The target is a histone H1 from a Bacteroidota bacterium, and the design is a 76-residue minibinder. The site is a largely helical surface where greasy and aromatic side chains lie among charged ones. Nothing here is measured at the bench: every structure and every effect on binding is a prediction.

Target sequence: MAKRYEELEKLVSEVLVDLRKFYDDGNKAAGTRARKGLLALKNWAHEVRKEISAHRAAAEDSKKPASKAPAKPAAKKPASKKK

Starting binder: MSEELIEKIKKALEEIAKKYPGPEEAEIVKQIAEVIYAFFGESEQALKYLEEMKGLSPIEQFEFLVEKIKEELKSS

The predicted pose of the binder on its target:
């Protein structure tokens, strides 16, 4: 978790600087960088949640049957539809 | 179900984005809210945080997000 905290601090500092430039100064390039940083932070958040969930699942292993999530794979899209 | 929470989260995002007439300004606010959802999941906690963010500026919303993530990491 300490490594994840350091990653968070780096991402946050970069995004915050660019948000100030965008909203206070109207710097459009900073807005683009902030959105890229927010995307990276979103991916970081998703990975950290997976780590927390894996720890919790390991603790429940003796009580709950190991069943796969009934998730539809979100990766399948009809290639013929563009919307 | 989680689909109801998703719809509530989308509604909250749309209400927040309405304050920002530029599409890039609105997209940034949406992305901040998406980090809440990515970290806390499809939960009542995520919805509560999104509701609390509504009155904040985009920079304040980001700072709020960071504060809540740090709190959660301390308890993990």

Each trial mutates the best binder so far, called the parent.

## Trial 1: Helices 2 and 4

Is Q31L+I36A+L73I worth pursuing? Not for binding, which is predicted to be unchanged. Leucine at binder position 31 cannot hydrogen-bond to the target's R35 backbone, but it reaches target L39, perhaps in compensation. I73 keeps the contacts with target Y5 and W44, and position 36 has no steady partner.

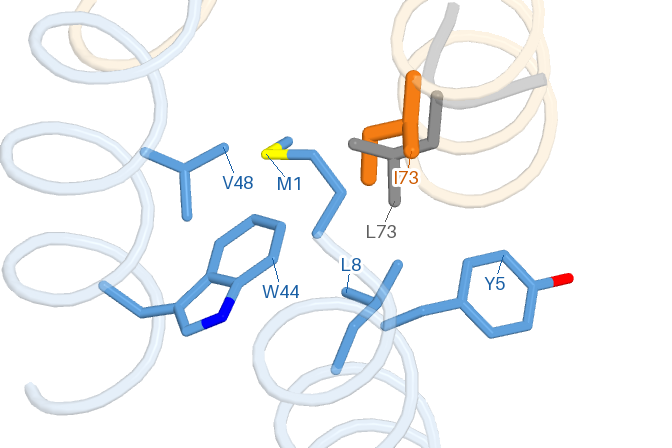
L73I near target Y5, L8 and W44, with the old side chain gray, the new one orange and target residues blue. These views use one predicted model apiece and draw its polar contacts as dashes; only those that persist from model to model count as bonds in the text.

## Trial 2: Along helix 2

Does I28V+I32M+F40P weaken the interaction? Yes, the model says it does. The shorter V28 loses target L19, while M32 still meets target L38. Position 40 only grazes the target, but proline lacks the backbone NH a helix uses, so it may disturb helix 2.

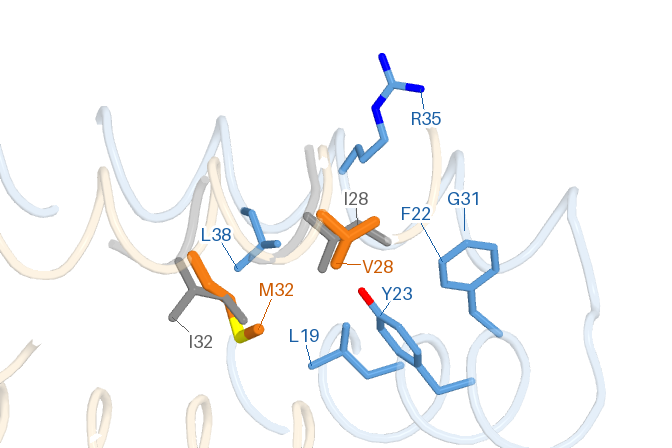
I28V and I32M near target L19, F22, Y23 and L38.

## Trial 3: Two glutamates and an isoleucine

Would I32M+E34A+E63K bind better or worse than the parent? Neither; the prediction is about the same. The salt bridges to target K42 and R20 both go, and K63 puts a positive charge beside R20. A34 still touches K42 and K63 gains target L16, suggesting that nonpolar contact can stand in for these bridges.

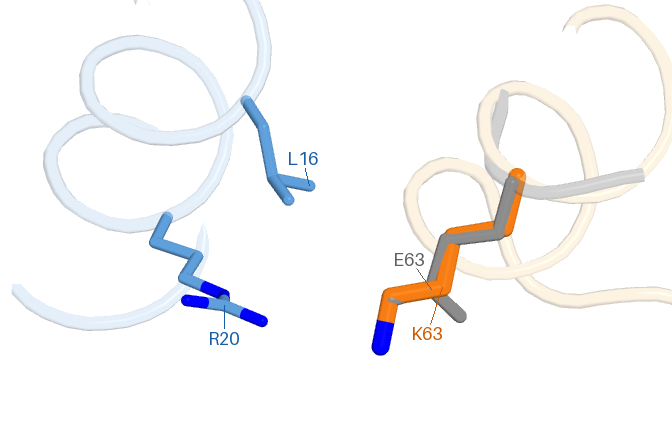
E63K beside target L16 and R20.

## Trial 4: Positions 24, 39 and 73

Does E24K+F39A+L73P improve, impair or maintain binding? It is predicted to impair it. K24 gives up a salt bridge to target R35 and a hydrogen bond to the target's T32 backbone. A39 loses target W44 and V48, and P73 loses Y5 and W44. Uncovering that tryptophan is a plausible cost, though no single mutation is isolated.

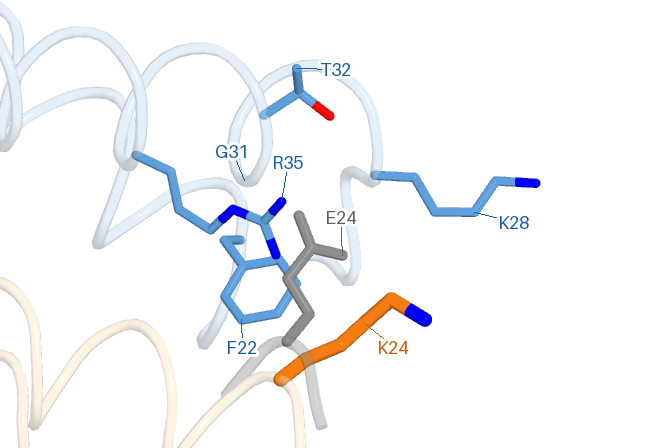
E24K near target F22, T32 and R35.

## Trial 5: Positions 24, 25 and 37

Is binding stronger or weaker with E24P+E25D+Y37E? About equal, as modelled. P24 keeps only target F22, D25 hydrogen-bonds to target Y23, and position 37 stays peripheral. The polar contacts of binder E24 look dispensable.

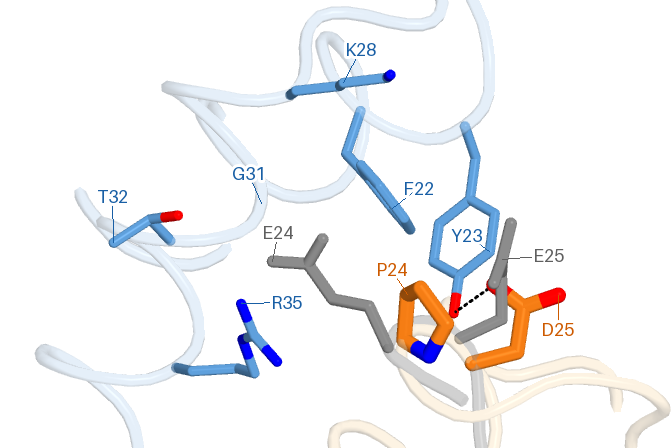
E24P and E25D near target F22, Y23 and R35.

## Trial 6: Three smaller side chains

What does I32V+F39L+P58S do to affinity? It leaves predicted affinity alone. V32 still reaches target L38, and S58 adds a hydrogen bond to target Y23. L39 loses target W44 but holds A45 and V48, so a medium-sized hydrophobe seems enough there.

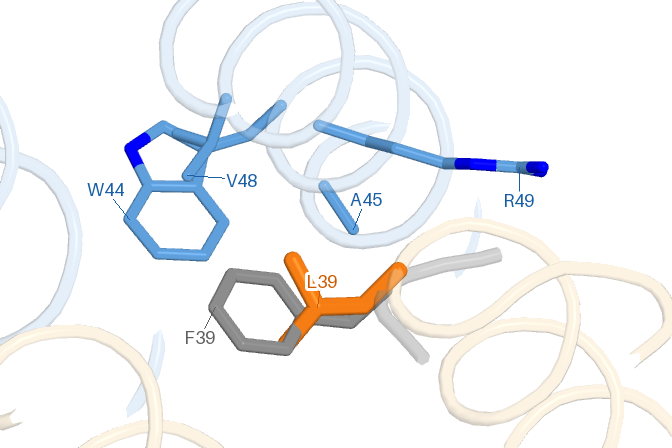
F39L near target W44, A45 and V48.

## Trial 7: Tryptophan, proline and glycine

Is Q31W+E34P+I59G worth pursuing? No, predicted binding is far worse, and the model cannot place the binder reliably. In the parent, these positions meet target R35 and L38, K42, and L19 and R20, respectively. Tryptophan may crowd its neighbours, proline may bend helix 2, and glycine removes a greasy side chain altogether.

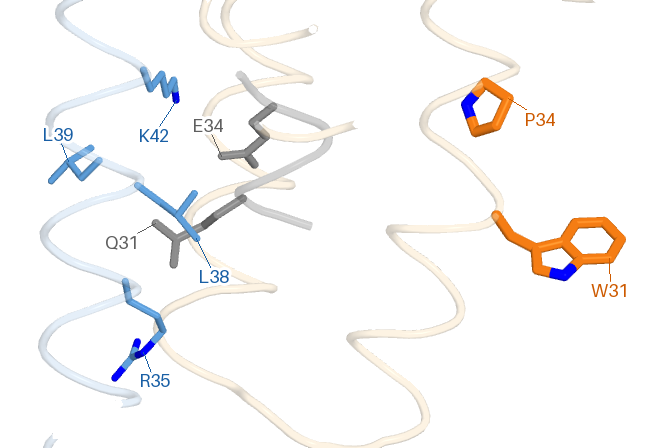
Q31W and E34P laid onto the parent's pose, near target R35, L38 and K42.

## Trial 8: Positions 24, 40 and 76

Does E24L+F40R+S76I weaken the interaction? Yes, it is computed to weaken. L24 stays against target F22 and R35 but makes no polar bonds, and I76 settles against target I52. R40 brings a like charge toward target R49, though it hardly makes contact. Since trial 5 tolerates losing E24, the contacts offer no clear explanation.

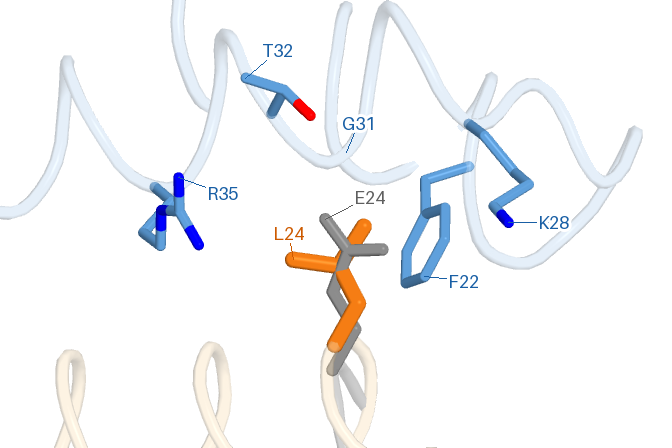
E24L near target F22, G31 and R35.

## Trial 9: Positions 21, 42 and 72

Would P21G+E42D+E72A bind better or worse than the parent? About the same, by prediction. Binder positions 21 and 72 have no lasting target contact, and loop position 42 only brushes target R49 with either acid.

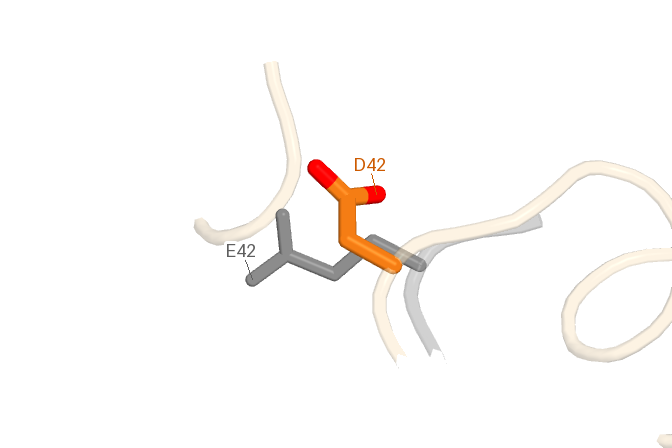
E42D, with no target residue close enough to draw.

## Trial 10: Along helix 4

Does P58R+F62Y+I69R improve, impair or maintain binding? The prediction is a severe impairment, with no trustworthy bound arrangement. The parent's F62 nestles among target V12, V15, L16, L19, L38 and L41, where a hydroxyl would probably lack a partner. The arginines also put charge where P58 meets target Y23 and I69 meets target L8 and W44. Any of these could contribute.

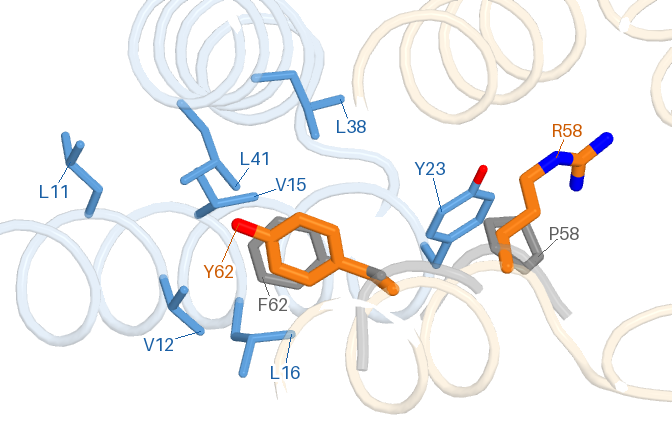
F62Y and P58R near target V12, V15, Y23, L38 and L41.

## Trial 11: Three charged substitutions

Is binding stronger or weaker with I28K+E63D+I69E? Much weaker in the model, which finds no convincing fit. The parent's I28 lies against target L19, F22 and Y23, and I69 against L8 and W44. Burying charges there is a likelier problem than shortening E63, whose salt bridge appears expendable in trial 3.

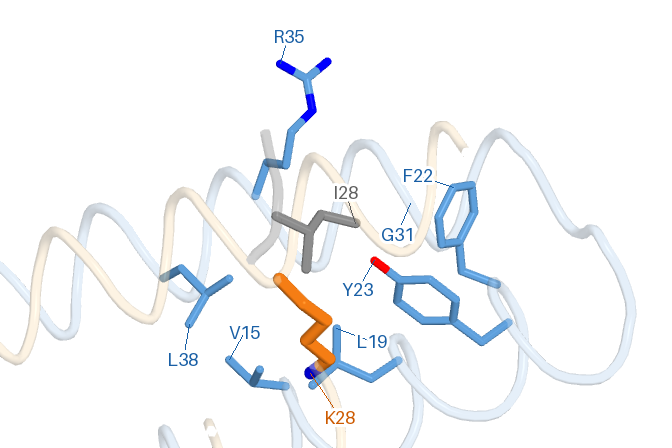
I28K laid onto the parent's pose, near target L19, F22 and Y23.

## Trial 12: Positions 25, 28 and 66

What does E25S+I28L+V66A do to affinity? Essentially nothing, the model predicts. S25 hydrogen-bonds to target Y23, L28 keeps isoleucine's partners and adds target A34, and A66 still touches target V12. Both nonpolar positions keep their character, which may explain the tolerance.

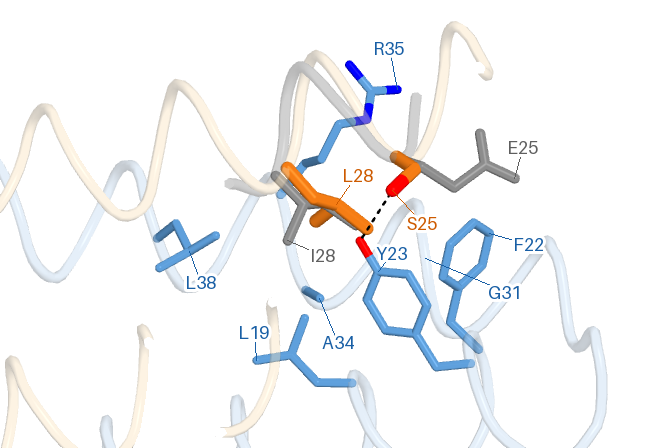
I28L and E25S near target L19, F22, Y23 and A34.

## Trial 13: Positions 37, 40 and 73

Is Y37R+F40L+L73M worth pursuing? Not for binding, which is modelled as unchanged. Positions 37 and 40 remain at the fringe, by target R49. M73 covers target Y5 and W44 as leucine does, so this spot seems to accept several aliphatic shapes.

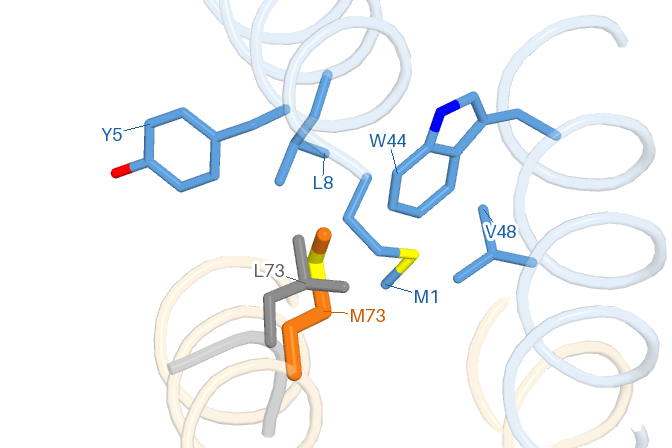
L73M near target Y5, L8 and W44.

## Trial 14: Positions 25, 28 and 32

Does E25P+I28V+I32M weaken the interaction? No, it is predicted to be essentially unaffected. P25 retains the backbone hydrogen bond to target Y23, V28 again loses target L19, and M32 stays on target L38. Trial 2 shares I28V+I32M, which points to F40P as the likely liability there.

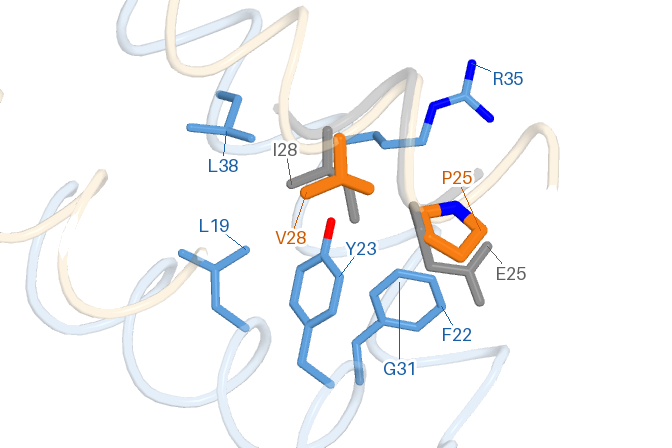
I28V and E25P near target L19, F22 and Y23, with the parent laid onto the new pose.

## Trial 15: Positions 21, 25 and 42

Would P21G+E25S+E42P bind better or worse than the parent? Better, by prediction, so this is the first variant to replace the starting design as parent. S25 hydrogen-bonds to target Y23, G21 has no steady partner, and P42 only skims target R49. P21G and E25S each appear in earlier neutral trials, so proline may help by stiffening the loop, or the combination may matter. The contacts do not settle it.

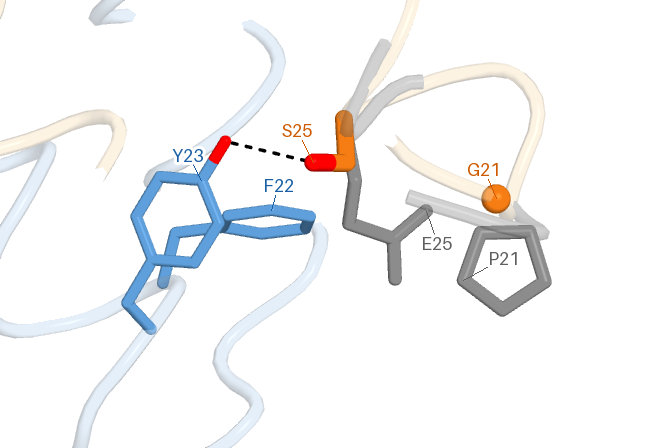
E25S and P21G, with target F22 and Y23.

## Trial 16: Positions 1, 24 and 69

Does M1S+E24A+I69M improve, impair or maintain binding? It is predicted to improve it, and all three mutations carry forward. S1 makes no lasting target contact. A24 keeps target F22 while giving up R35 and T32. M69 holds target L8 and trades W44 for L41, and binder A38 and K74 now reach target H46 and Y5. Flexible methionine may let the helices settle more snugly, though the credit cannot be divided.

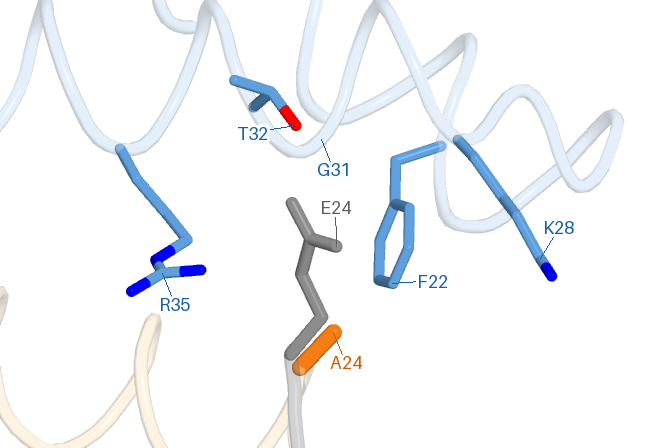
E24A near target F22, T32 and R35.

## Trial 17: Three larger side chains

Is binding stronger or weaker with G41M+F62W+L73W? Far weaker, as computed, so the parent stays. M41 meets target R49, W62 keeps phenylalanine's partners, and W73 adds target M1 and V48. Yet binder A38, M69 and K74 lose target H46, L8 and Y5, respectively. The extra bulk may prop the surfaces apart, or the loop may need its glycine.

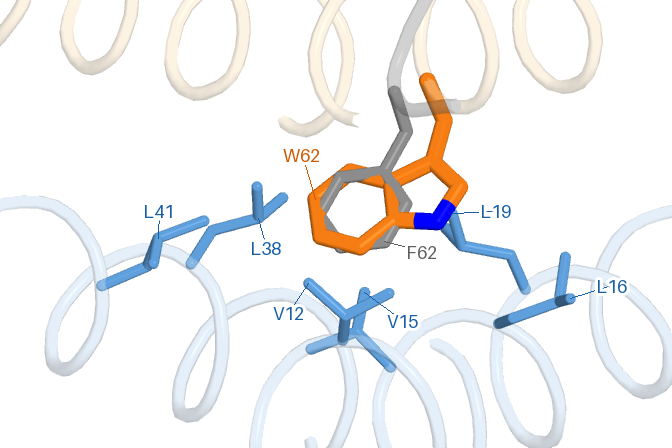
F62W among target V12, V15, L16, L19, L38 and L41.

## What the target wants

The best design comes from trial 16. It carries M1S+P21G+E24A+E25S+E42P+I69M and is predicted to bind far better than the start.

Final binder: SSEELIEKIKKALEEIAKKYGGPASAEIVKQIAEVIYAFFGPSEQALKYLEEMKGLSPIEQFEFLVEKMKEELKSS

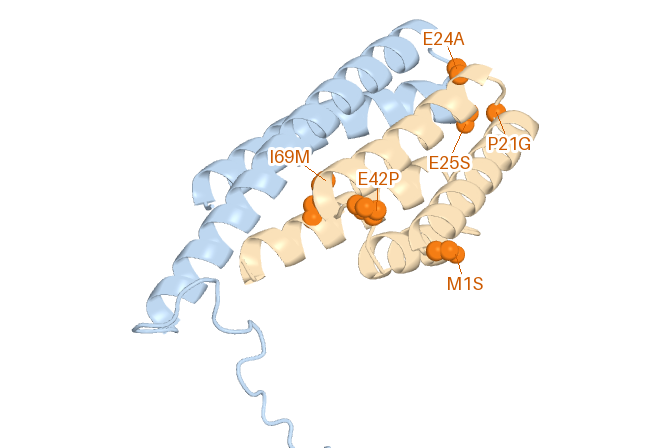
The final complex, with the target pale blue, the binder pale orange and side chains that differ from the start as orange spheres.

The predictions favor a nonpolar face on binder helices 2 and 4, centered on phenylalanine at 62 in the target's leucine and valine patch. Around it, they favor aliphatic residues at 28 and 32 for target L19, F22 and L38, phenylalanine or leucine at 39 for target A45 and V48, methionine at 69 for target L8 and L41, and a medium-sized hydrophobe at 73 for target Y5 and W44. Binder V35 and I59 complete that face.

At the edges, the best predicted design has small side chains at 24 and 25, beside target F22 and Y23, and proline at loop position 42. Salt bridges to target R20 and K42 appear optional.

The predictions disfavor combinations that put charge at 28 or 69, larger rings at 62, tryptophan at 31 or 73, proline at 34, 40 or 73, or very small residues at 39 or 59. Because the mutations always come in groups, each of these warnings remains an inference.